Researcher: The target is a DUF1893 domain-containing protein from Bacillota: MKDLELAKESLIQRDLTIAIAKEDKIIFTSTDKGIKPIYTAVLELKEDLRGASIADRVIGRAAAILCKYAGIRKLYTKLISDEAIKILENGSISFFYDESSPYIKNRDKTDMCPVEKLSQEVESPEELIQKISEFLDRMKQRA

The starting nanobody is: EVQLVESGGGLVQAGGSLRLSCVASGITSSTNQLAWYRQPPGNERDWVATIKGSRTSYADSVKGRFTVSRDNAKNTLYLQMNSLEPEDTATYYCWDFDNSIWGQGTLVTVSS

The two are predicted to dock like this:
């Protein structure tokens, strides 16, 4: 629990979108929105995420699949989707949240988040990672 | 300050049942996230079950055998453990996420 509390405190006090802690240290932070931070952490930290604790502002289905793939053991989020709960409730991750919602909305709150939609099409973490990679590449070309 | 006290542990034969209780004292809320963890001998604490409001979640290893429930009038969290196996032998802890506090633990020993 010490790592989860450290991650949650960092998330709130530093106004982050994500904080990851392991062995009494913060090992990853970001203020970027969307799926990119957790996706980046999974690819860059790899085995260092196993057993880690994560605090994230919003956890949807894609982020939940990535957390299981990475071997995260404890999770806190301010907002979780019902689909993410379904992913997490059948595993070994203890998770806590402030509020839940049927799905994660886009920034304009007019439709489902693009990554939430994309995640519904896949069950495999490997396929999900490929689709997120493609999605992020398209976003760079438009920025 | 919130304090948590577990009880109901003991020795039971495989296939048997136990009900654990966790009584909270101090200021609590019916919306608090409460969890059971267990620590097998020589191992780390493993998540068992969580309850928040009416929603419950279970680790795969206990799903279908264990039931978490809550009596808000008594400020008590329960864990009903059925079809116990020797691998369920552990010290069982309750955890209040919102207050960041553990109970003292109660020992469950399942003999073959």
């Amino acid at each position: 629990m010490k790592d989860l509390e450290l991650a949650k405190e960092s998330l709130i006090q530093r106004d982050l979108t994500i904080a990851i802690a392991k062995e009494d240290k913060i090992i990853f932070t970001s203020t970027d929105k969307g799926i990119k931070p957790i996706y980046t952490a999974v690819l860059e930290l790899k085995e260092d995420l196993r057993g880690a604790s994560i605090a994230d502002r919003v956890i949807g289905r894609a982020a939940a699949i990535l957390c299981k793939y990475a071997g995260i053991r404890k999770l806190y989020t301010k907002l979780i989707s019902d689909e993410a709960i379904k992913i997490l409730e059948n595993g070994s991750i203890s998770f806590f949240y402030d509020e839940s919602s049927p799905y994660i909305k886009n920034r304009d709150k007019t439709d489902m988040c693009p990554v939430e939609k994309l995640s519904q099409e896949v069950e495999s973490p490997e396929e999900l990672i490929q689709k997120i990679s493609e999605f992020l590449d398209r976003m760079k070309q438009r920025a | 300050e919130v304090q948590l006290v577990e009880s109901g542990g003991g020795l039971v034969q495989a296939g048997g049942s136990l009900r654990l209780s966790c009584v909270a004292s101090g200021i609590t809320s019916s919306t608090n996230q409460l969890a059971w963890y267990r620590q097998p001998p020589g191992n780390e604490r493993d998540w068992v079950a969580t309850i928040k409001g009416s929603r419950t979640s279970y680790a795969d290893s206990v799903k279908g055998r264990f039931t978490v429930s809550r009596d808000n009038a008594k400020n008590t969290l329960y864990l009903q453990m059925n079809s116990l196996e020797p691998e369920d032998t552990a010290t069982y802890y309750c955890w209040d996420f919102d207050n960041s506090i553990w109970g003292q633990g109660t020992l469950v020993t399942v003999s073959s």

Modeller: All structures and outcomes here are computed, and none comes from measurement.

Researcher: Numbering sequentially along each chain, the first mutant changes binder alanine 35 to glycine and phenylalanine 97 to histidine. What happens?

Modeller: Ala35 in CDR1 and Phe97 in CDR3 both rest against target Phe96, and Phe97 also meets target Lys8 and Tyr76. Predicted affinity decreases sharply, and no reliable binding pose emerges. Lost nonpolar contact may be responsible, but the two effects cannot be separated.

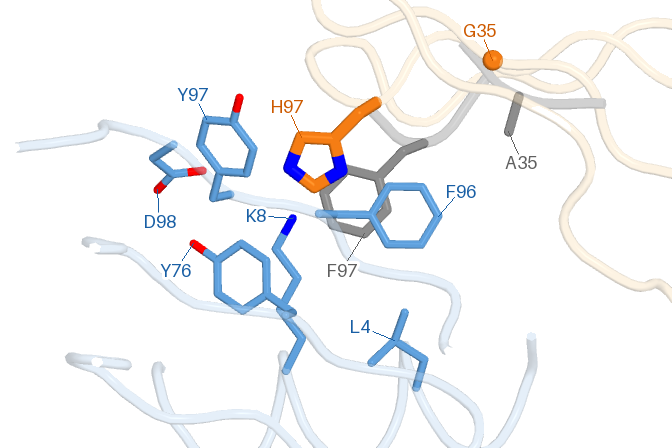
Alanine 35 to glycine and phenylalanine 97 to histidine near target Lys8, Tyr76 and Phe96, with old side chains gray, new ones orange and target residues blue. Dashes in these pictures mark polar contacts in a single prediction; the text follows the consensus of the predictions, so the two can differ.

Researcher: What about phenylalanine 97 to serine alone?

Modeller: This removes the ring lying against target Lys8, Tyr76 and Phe96. The mutant is a much poorer predicted binder, with no dependable placement. At this stage, the interface seems to rely on packing that a small polar residue cannot supply.

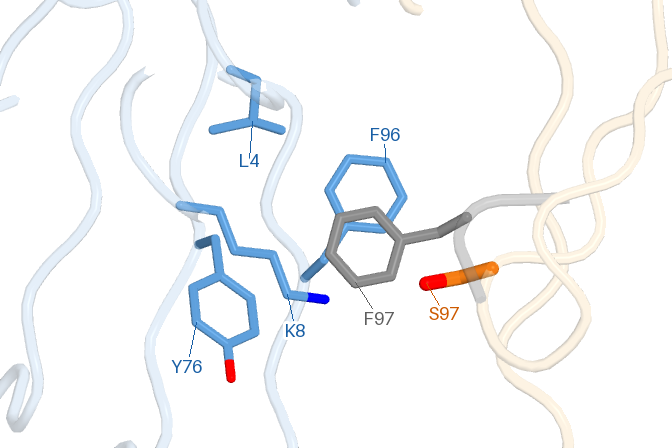
Phenylalanine 97 to serine beside target Lys8, Tyr76 and Phe96.

Researcher: And arginine 55 to leucine, in CDR2?

Modeller: Arg55 forms a salt bridge with target Asp82, leans on target Ile85 and hydrogen bonds to target Tyr97. The calculation strongly disfavors the mutation and leaves the pose uncertain. Leucine offers neither a charge nor a side-chain hydrogen bond, which probably explains the loss.

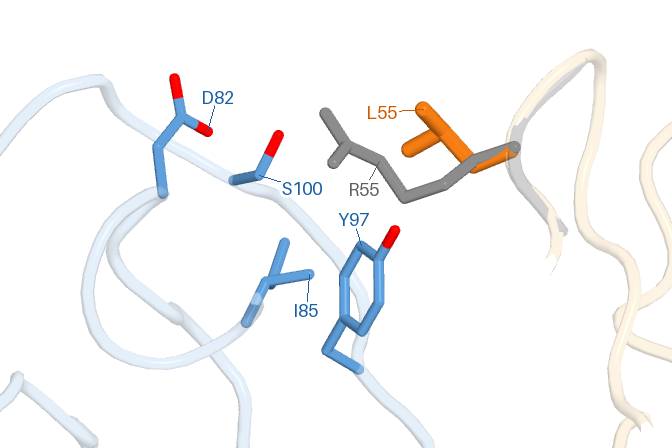
Arginine 55 to leucine, overlaid on the earlier pose, near target Asp82, Ile85 and Tyr97.

Researcher: Suppose we combine glutamine 33 to phenylalanine with lysine 52 to tyrosine?

Modeller: Gln33 in CDR1 touches target Phe96 and hydrogen bonds to the backbone of target Tyr97, a residue that Lys52 in CDR2 also contacts. The modelled interaction gets far weaker, without a trustworthy pose. Phenylalanine cannot reproduce glutamine's hydrogen bond, although this pair alone cannot tell us which mutation is responsible.

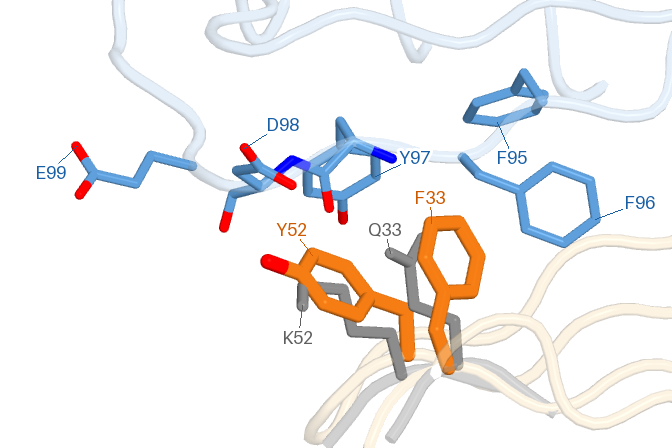
Glutamine 33 to phenylalanine and lysine 52 to tyrosine, overlaid on the earlier pose, near target Phe95, Phe96 and Tyr97.

Researcher: How does threonine 50 to alanine fare?

Modeller: Thr50 in CDR2 only grazes target Phe95 and Phe96. The mutation is expected to hurt, and the binder's placement becomes unclear. Such light contacts do not readily explain that. The starting sequence remains the best design so far.

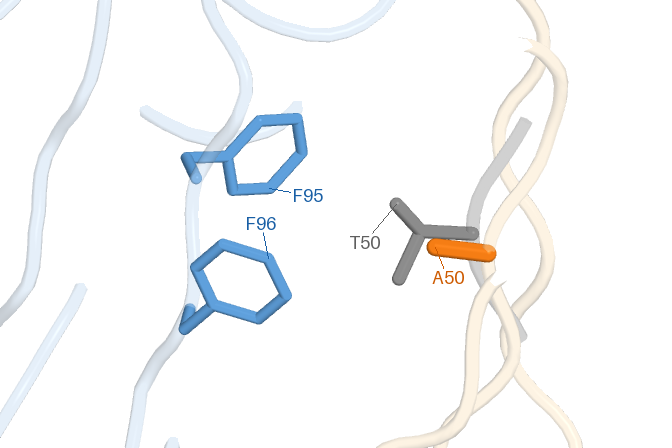
Threonine 50 to alanine beside target Phe95 and Phe96.

Researcher: What about alanine 59 to histidine?

Modeller: Ala59 in CDR2 just brushes target Gly91. Predicted affinity increases, so His59 is carried forward. It lies against target Ser92, while binder Tyr58 gains a backbone-to-backbone hydrogen bond with target Glu89 and binder Lys63 settles against target Asn90. The larger side chain plausibly helps seat the binder along this target loop.

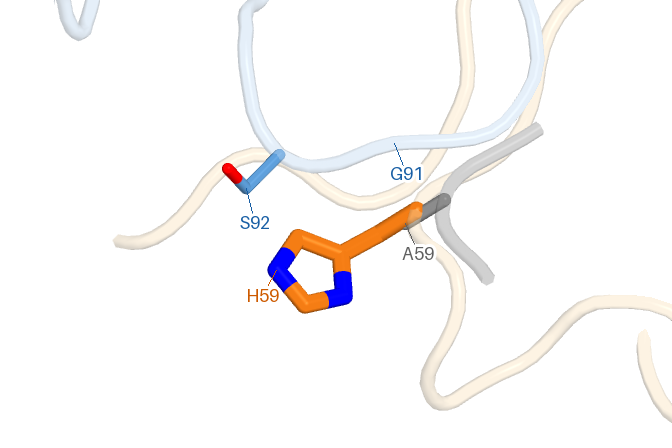
Alanine 59 to histidine beside target Gly91 and Ser92.

Researcher: With His59 in place, what does glutamine 33 to tyrosine do?

Modeller: It replaces the residue touching target Phe96 and bonding to the backbone of target Tyr97. This is a far poorer predicted binder than the best design so far, and its pose is unresolved. A bulky ring probably cannot match the fit and hydrogen bonding of glutamine's flexible amide, which could also apply to the earlier phenylalanine.

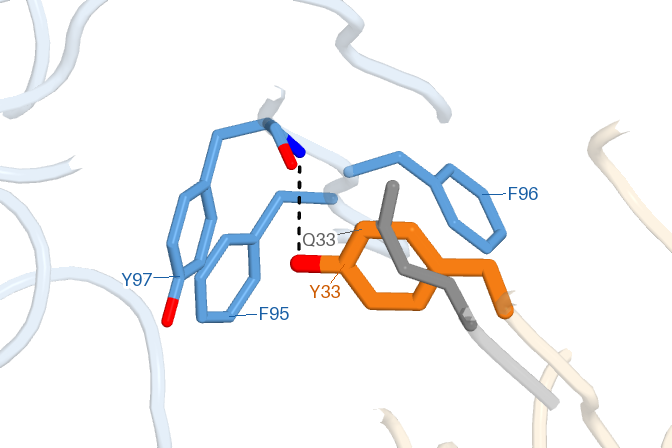
Glutamine 33 to tyrosine near target Phe95, Phe96 and Tyr97.

Researcher: And arginine 55 to glycine?

Modeller: Here Arg55 pairs with target Asp82 and rests on target Ile85. Predicted affinity decreases steeply, and Gly55 makes no consistent contact with the target. Together with the leucine result, this suggests that a long, positively charged side chain matters here.

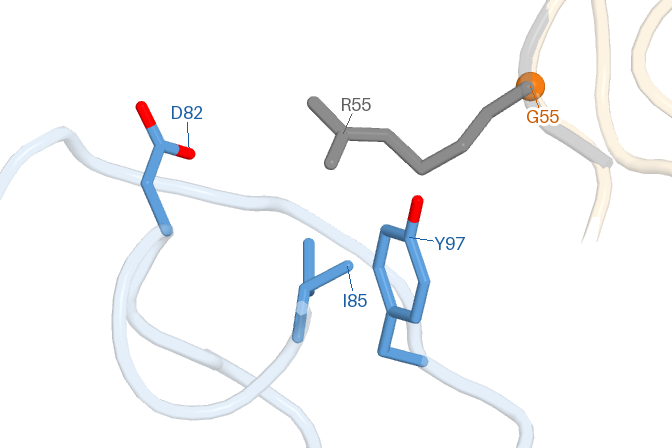
Arginine 55 to glycine near target Asp82, Ile85 and Tyr97.

Researcher: What happens on changing threonine 50 to leucine?

Modeller: Thr50 now sits against target Phe96. The modelled interaction gets weaker. Leu50 reaches target Ser94, Phe95 and Phe96, but binder Ala35 loses its contact with Phe96. The added bulk may disturb neighboring packing, so touching more of the target need not mean fitting it better.

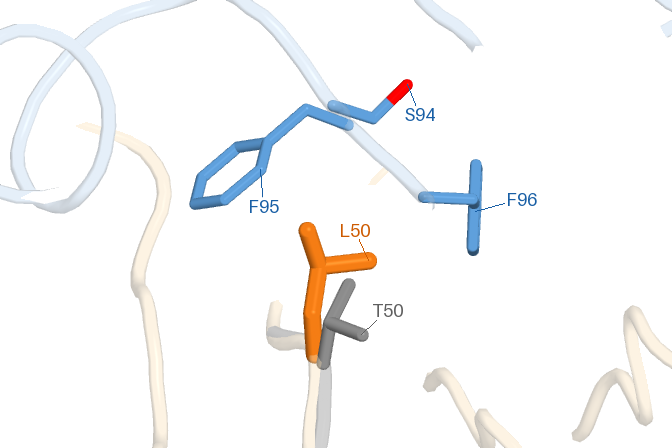
Threonine 50 to leucine beside target Ser94, Phe95 and Phe96.

Researcher: How about serine 57 to threonine together with phenylalanine 97 to methionine?

Modeller: Ser57 in CDR2 contacts target Glu89 and Phe95, while Phe97 contacts target Lys8, Tyr76 and Phe96. The pair is heavily disfavored by the calculation, with no convincing pose. Threonine's branch might crowd its site, or methionine might pack differently from the ring, but neither effect is isolated.

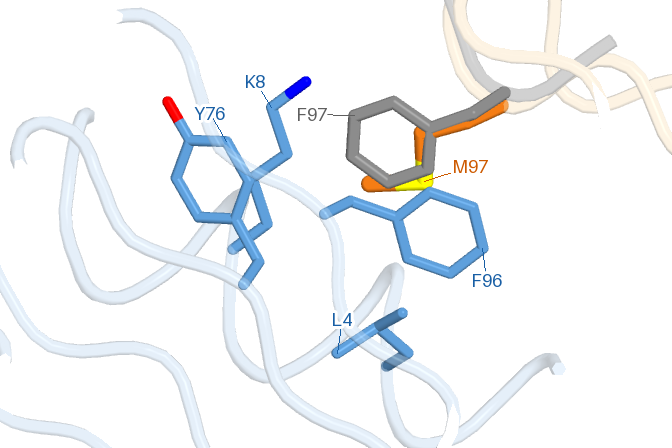
Phenylalanine 97 to methionine near target Lys8, Tyr76 and Phe96.

Researcher: And threonine 50 to aspartate?

Modeller: This again alters the residue against target Phe96. It is expected to hurt greatly, and the binder cannot be placed reliably. Burying a charge beside an aromatic ring is probably costly. With alanine and leucine also disfavored, threonine seems to offer a suitable size without a charge.

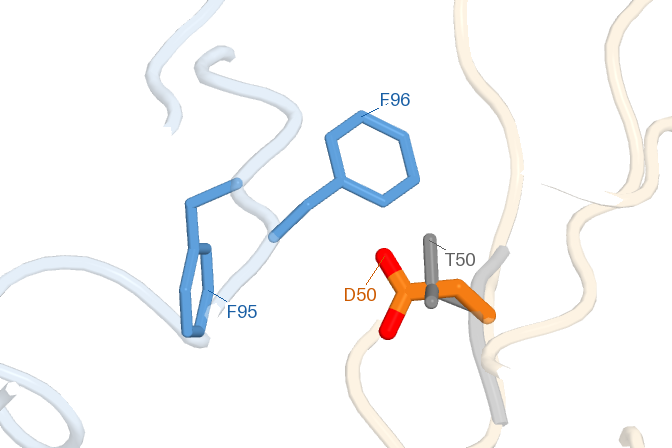
Threonine 50 to aspartate beside target Phe95 and Phe96.

Researcher: What comes of serine 57 to alanine with tyrosine 58 to histidine?

Modeller: Ser57 touches target Glu89 and Phe95, and its CDR2 neighbor Tyr58 shares a backbone hydrogen bond with Glu89. The mutant is a better predicted binder, so both mutations join His59 in the best design so far. Ala57 and His58 keep those contacts, while binder Lys63 loses its hydrogen bond to target Asn90. The contacts do not explain the gain, and neither mutation can take sole credit.

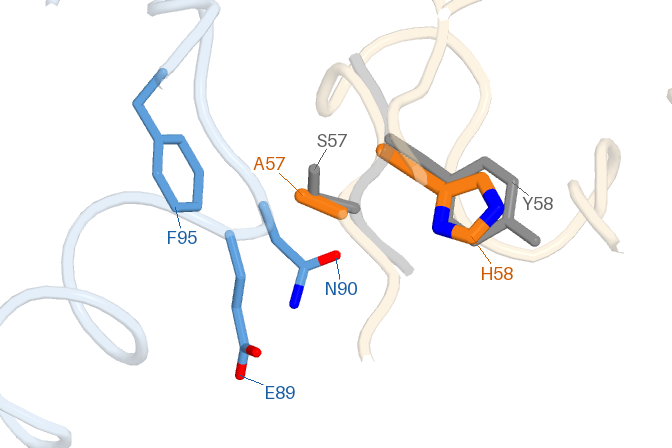
Serine 57 to alanine and tyrosine 58 to histidine near target Glu89, Asn90 and Phe95.

Researcher: From there, what about alanine 57 to arginine?

Modeller: Ala57 is tucked against target Glu89 and Phe95. The modelled interaction gets much weaker, and no clear pose remains. Although a nearby glutamate could attract arginine, there is probably too little room for it.

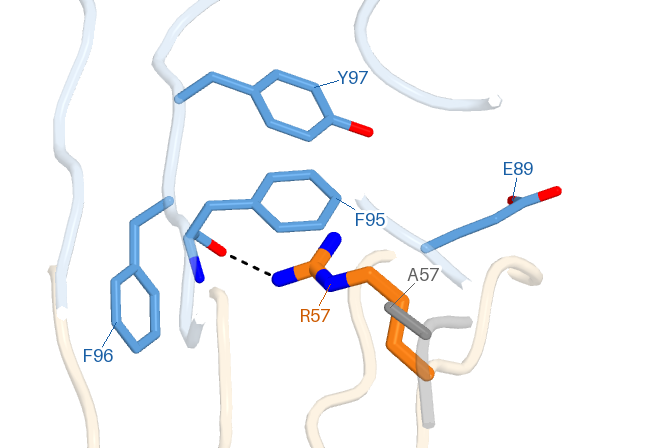
Alanine 57 to arginine near target Glu89 and Phe95.

Researcher: What does lysine 52 to tyrosine do by itself?

Modeller: Lys52 lies against target Tyr97. The calculation favors the mutation, and it is kept. Tyr52 contacts target Phe95 and Tyr97 and hydrogen bonds to the backbone of Phe95. Binder His58 loses its backbone bond to target Glu89, and binder Lys63 its packing against target Asn90, but a ring with a hydroxyl apparently suits this aromatic strand enough to compensate. That points to position 33 as the likelier problem in the earlier pair, though the surrounding sequence has since changed.

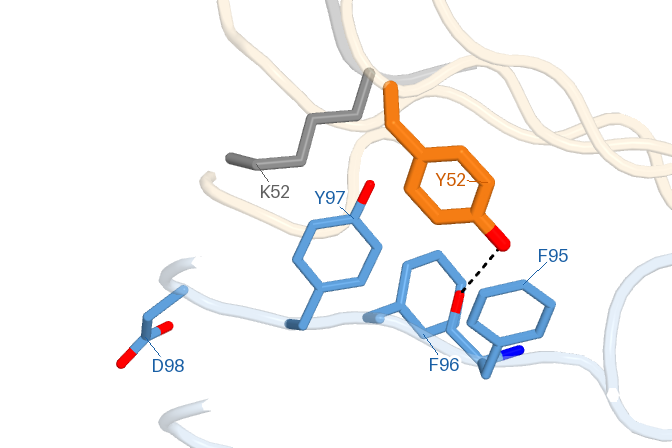
Lysine 52 to tyrosine beside target Phe95, Phe96 and Tyr97.

Researcher: And phenylalanine 97 to asparagine?

Modeller: Phe97 still meets target Lys8, Tyr76 and Phe96. Predicted affinity is essentially unchanged, so phenylalanine stays. Asn97 touches only Phe96, while the His58 backbone bond and Lys63 packing return. The ring thus appears dispensable in this design. Perhaps the altered CDR2 now supports the interface better, or asparagine fits where serine does not.

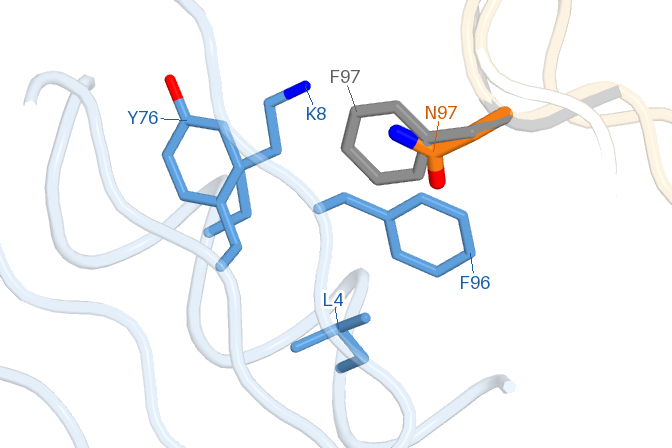
Phenylalanine 97 to asparagine near target Lys8, Tyr76 and Phe96.

Researcher: Which design comes out best overall?

Modeller: The one carrying Tyr52, Ala57, His58 and His59, a far better predicted binder than the start: EVQLVESGGGLVQAGGSLRLSCVASGITSSTNQLAWYRQPPGNERDWVATIYGSRTAHHDSVKGRFTVSRDNAKNTLYLQMNSLEPEDTATYYCWDFDNSIWGQGTLVTVSS

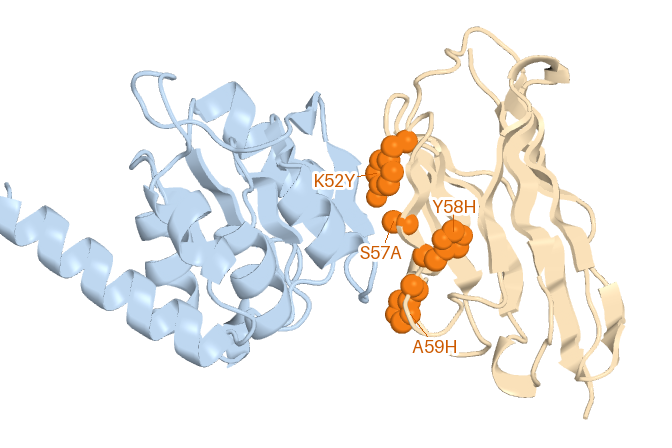
The final complex, with the target pale blue, the binder pale orange and side chains that differ from the start as orange spheres.

Researcher: So what does this target want from a binder?

Modeller: The predictions favor a close fit along the target strand bearing Phe95, Phe96 and Tyr97. On the binder, that means glutamine at 33 and tyrosine at 52, which combine packing with hydrogen bonds to the target backbone, and a modest, uncharged threonine at 50. They also favor arginine at 55 opposite target Asp82, a small residue at 57, and histidine at 59 against target Ser92. His58 is supported only together with Ala57.

Binder Ala35, Trp95 and Phe97 add packing around target Phe96. In the modelled framework, Tyr37 and Trp102 meet target Met1, Trp47 covers target Ser92 to Ser94, and Glu44 and Asp46 pair with target Arg73, though no mutant tests these framework contacts.

The calculations argue against aromatic rings at 33, losing arginine at 55, bulk at 57, and shrinking, enlarging or especially adding negative charge at 50. Position 97 calls for caution: serine is strongly disfavored in the starting design, yet asparagine is tolerated in the final one.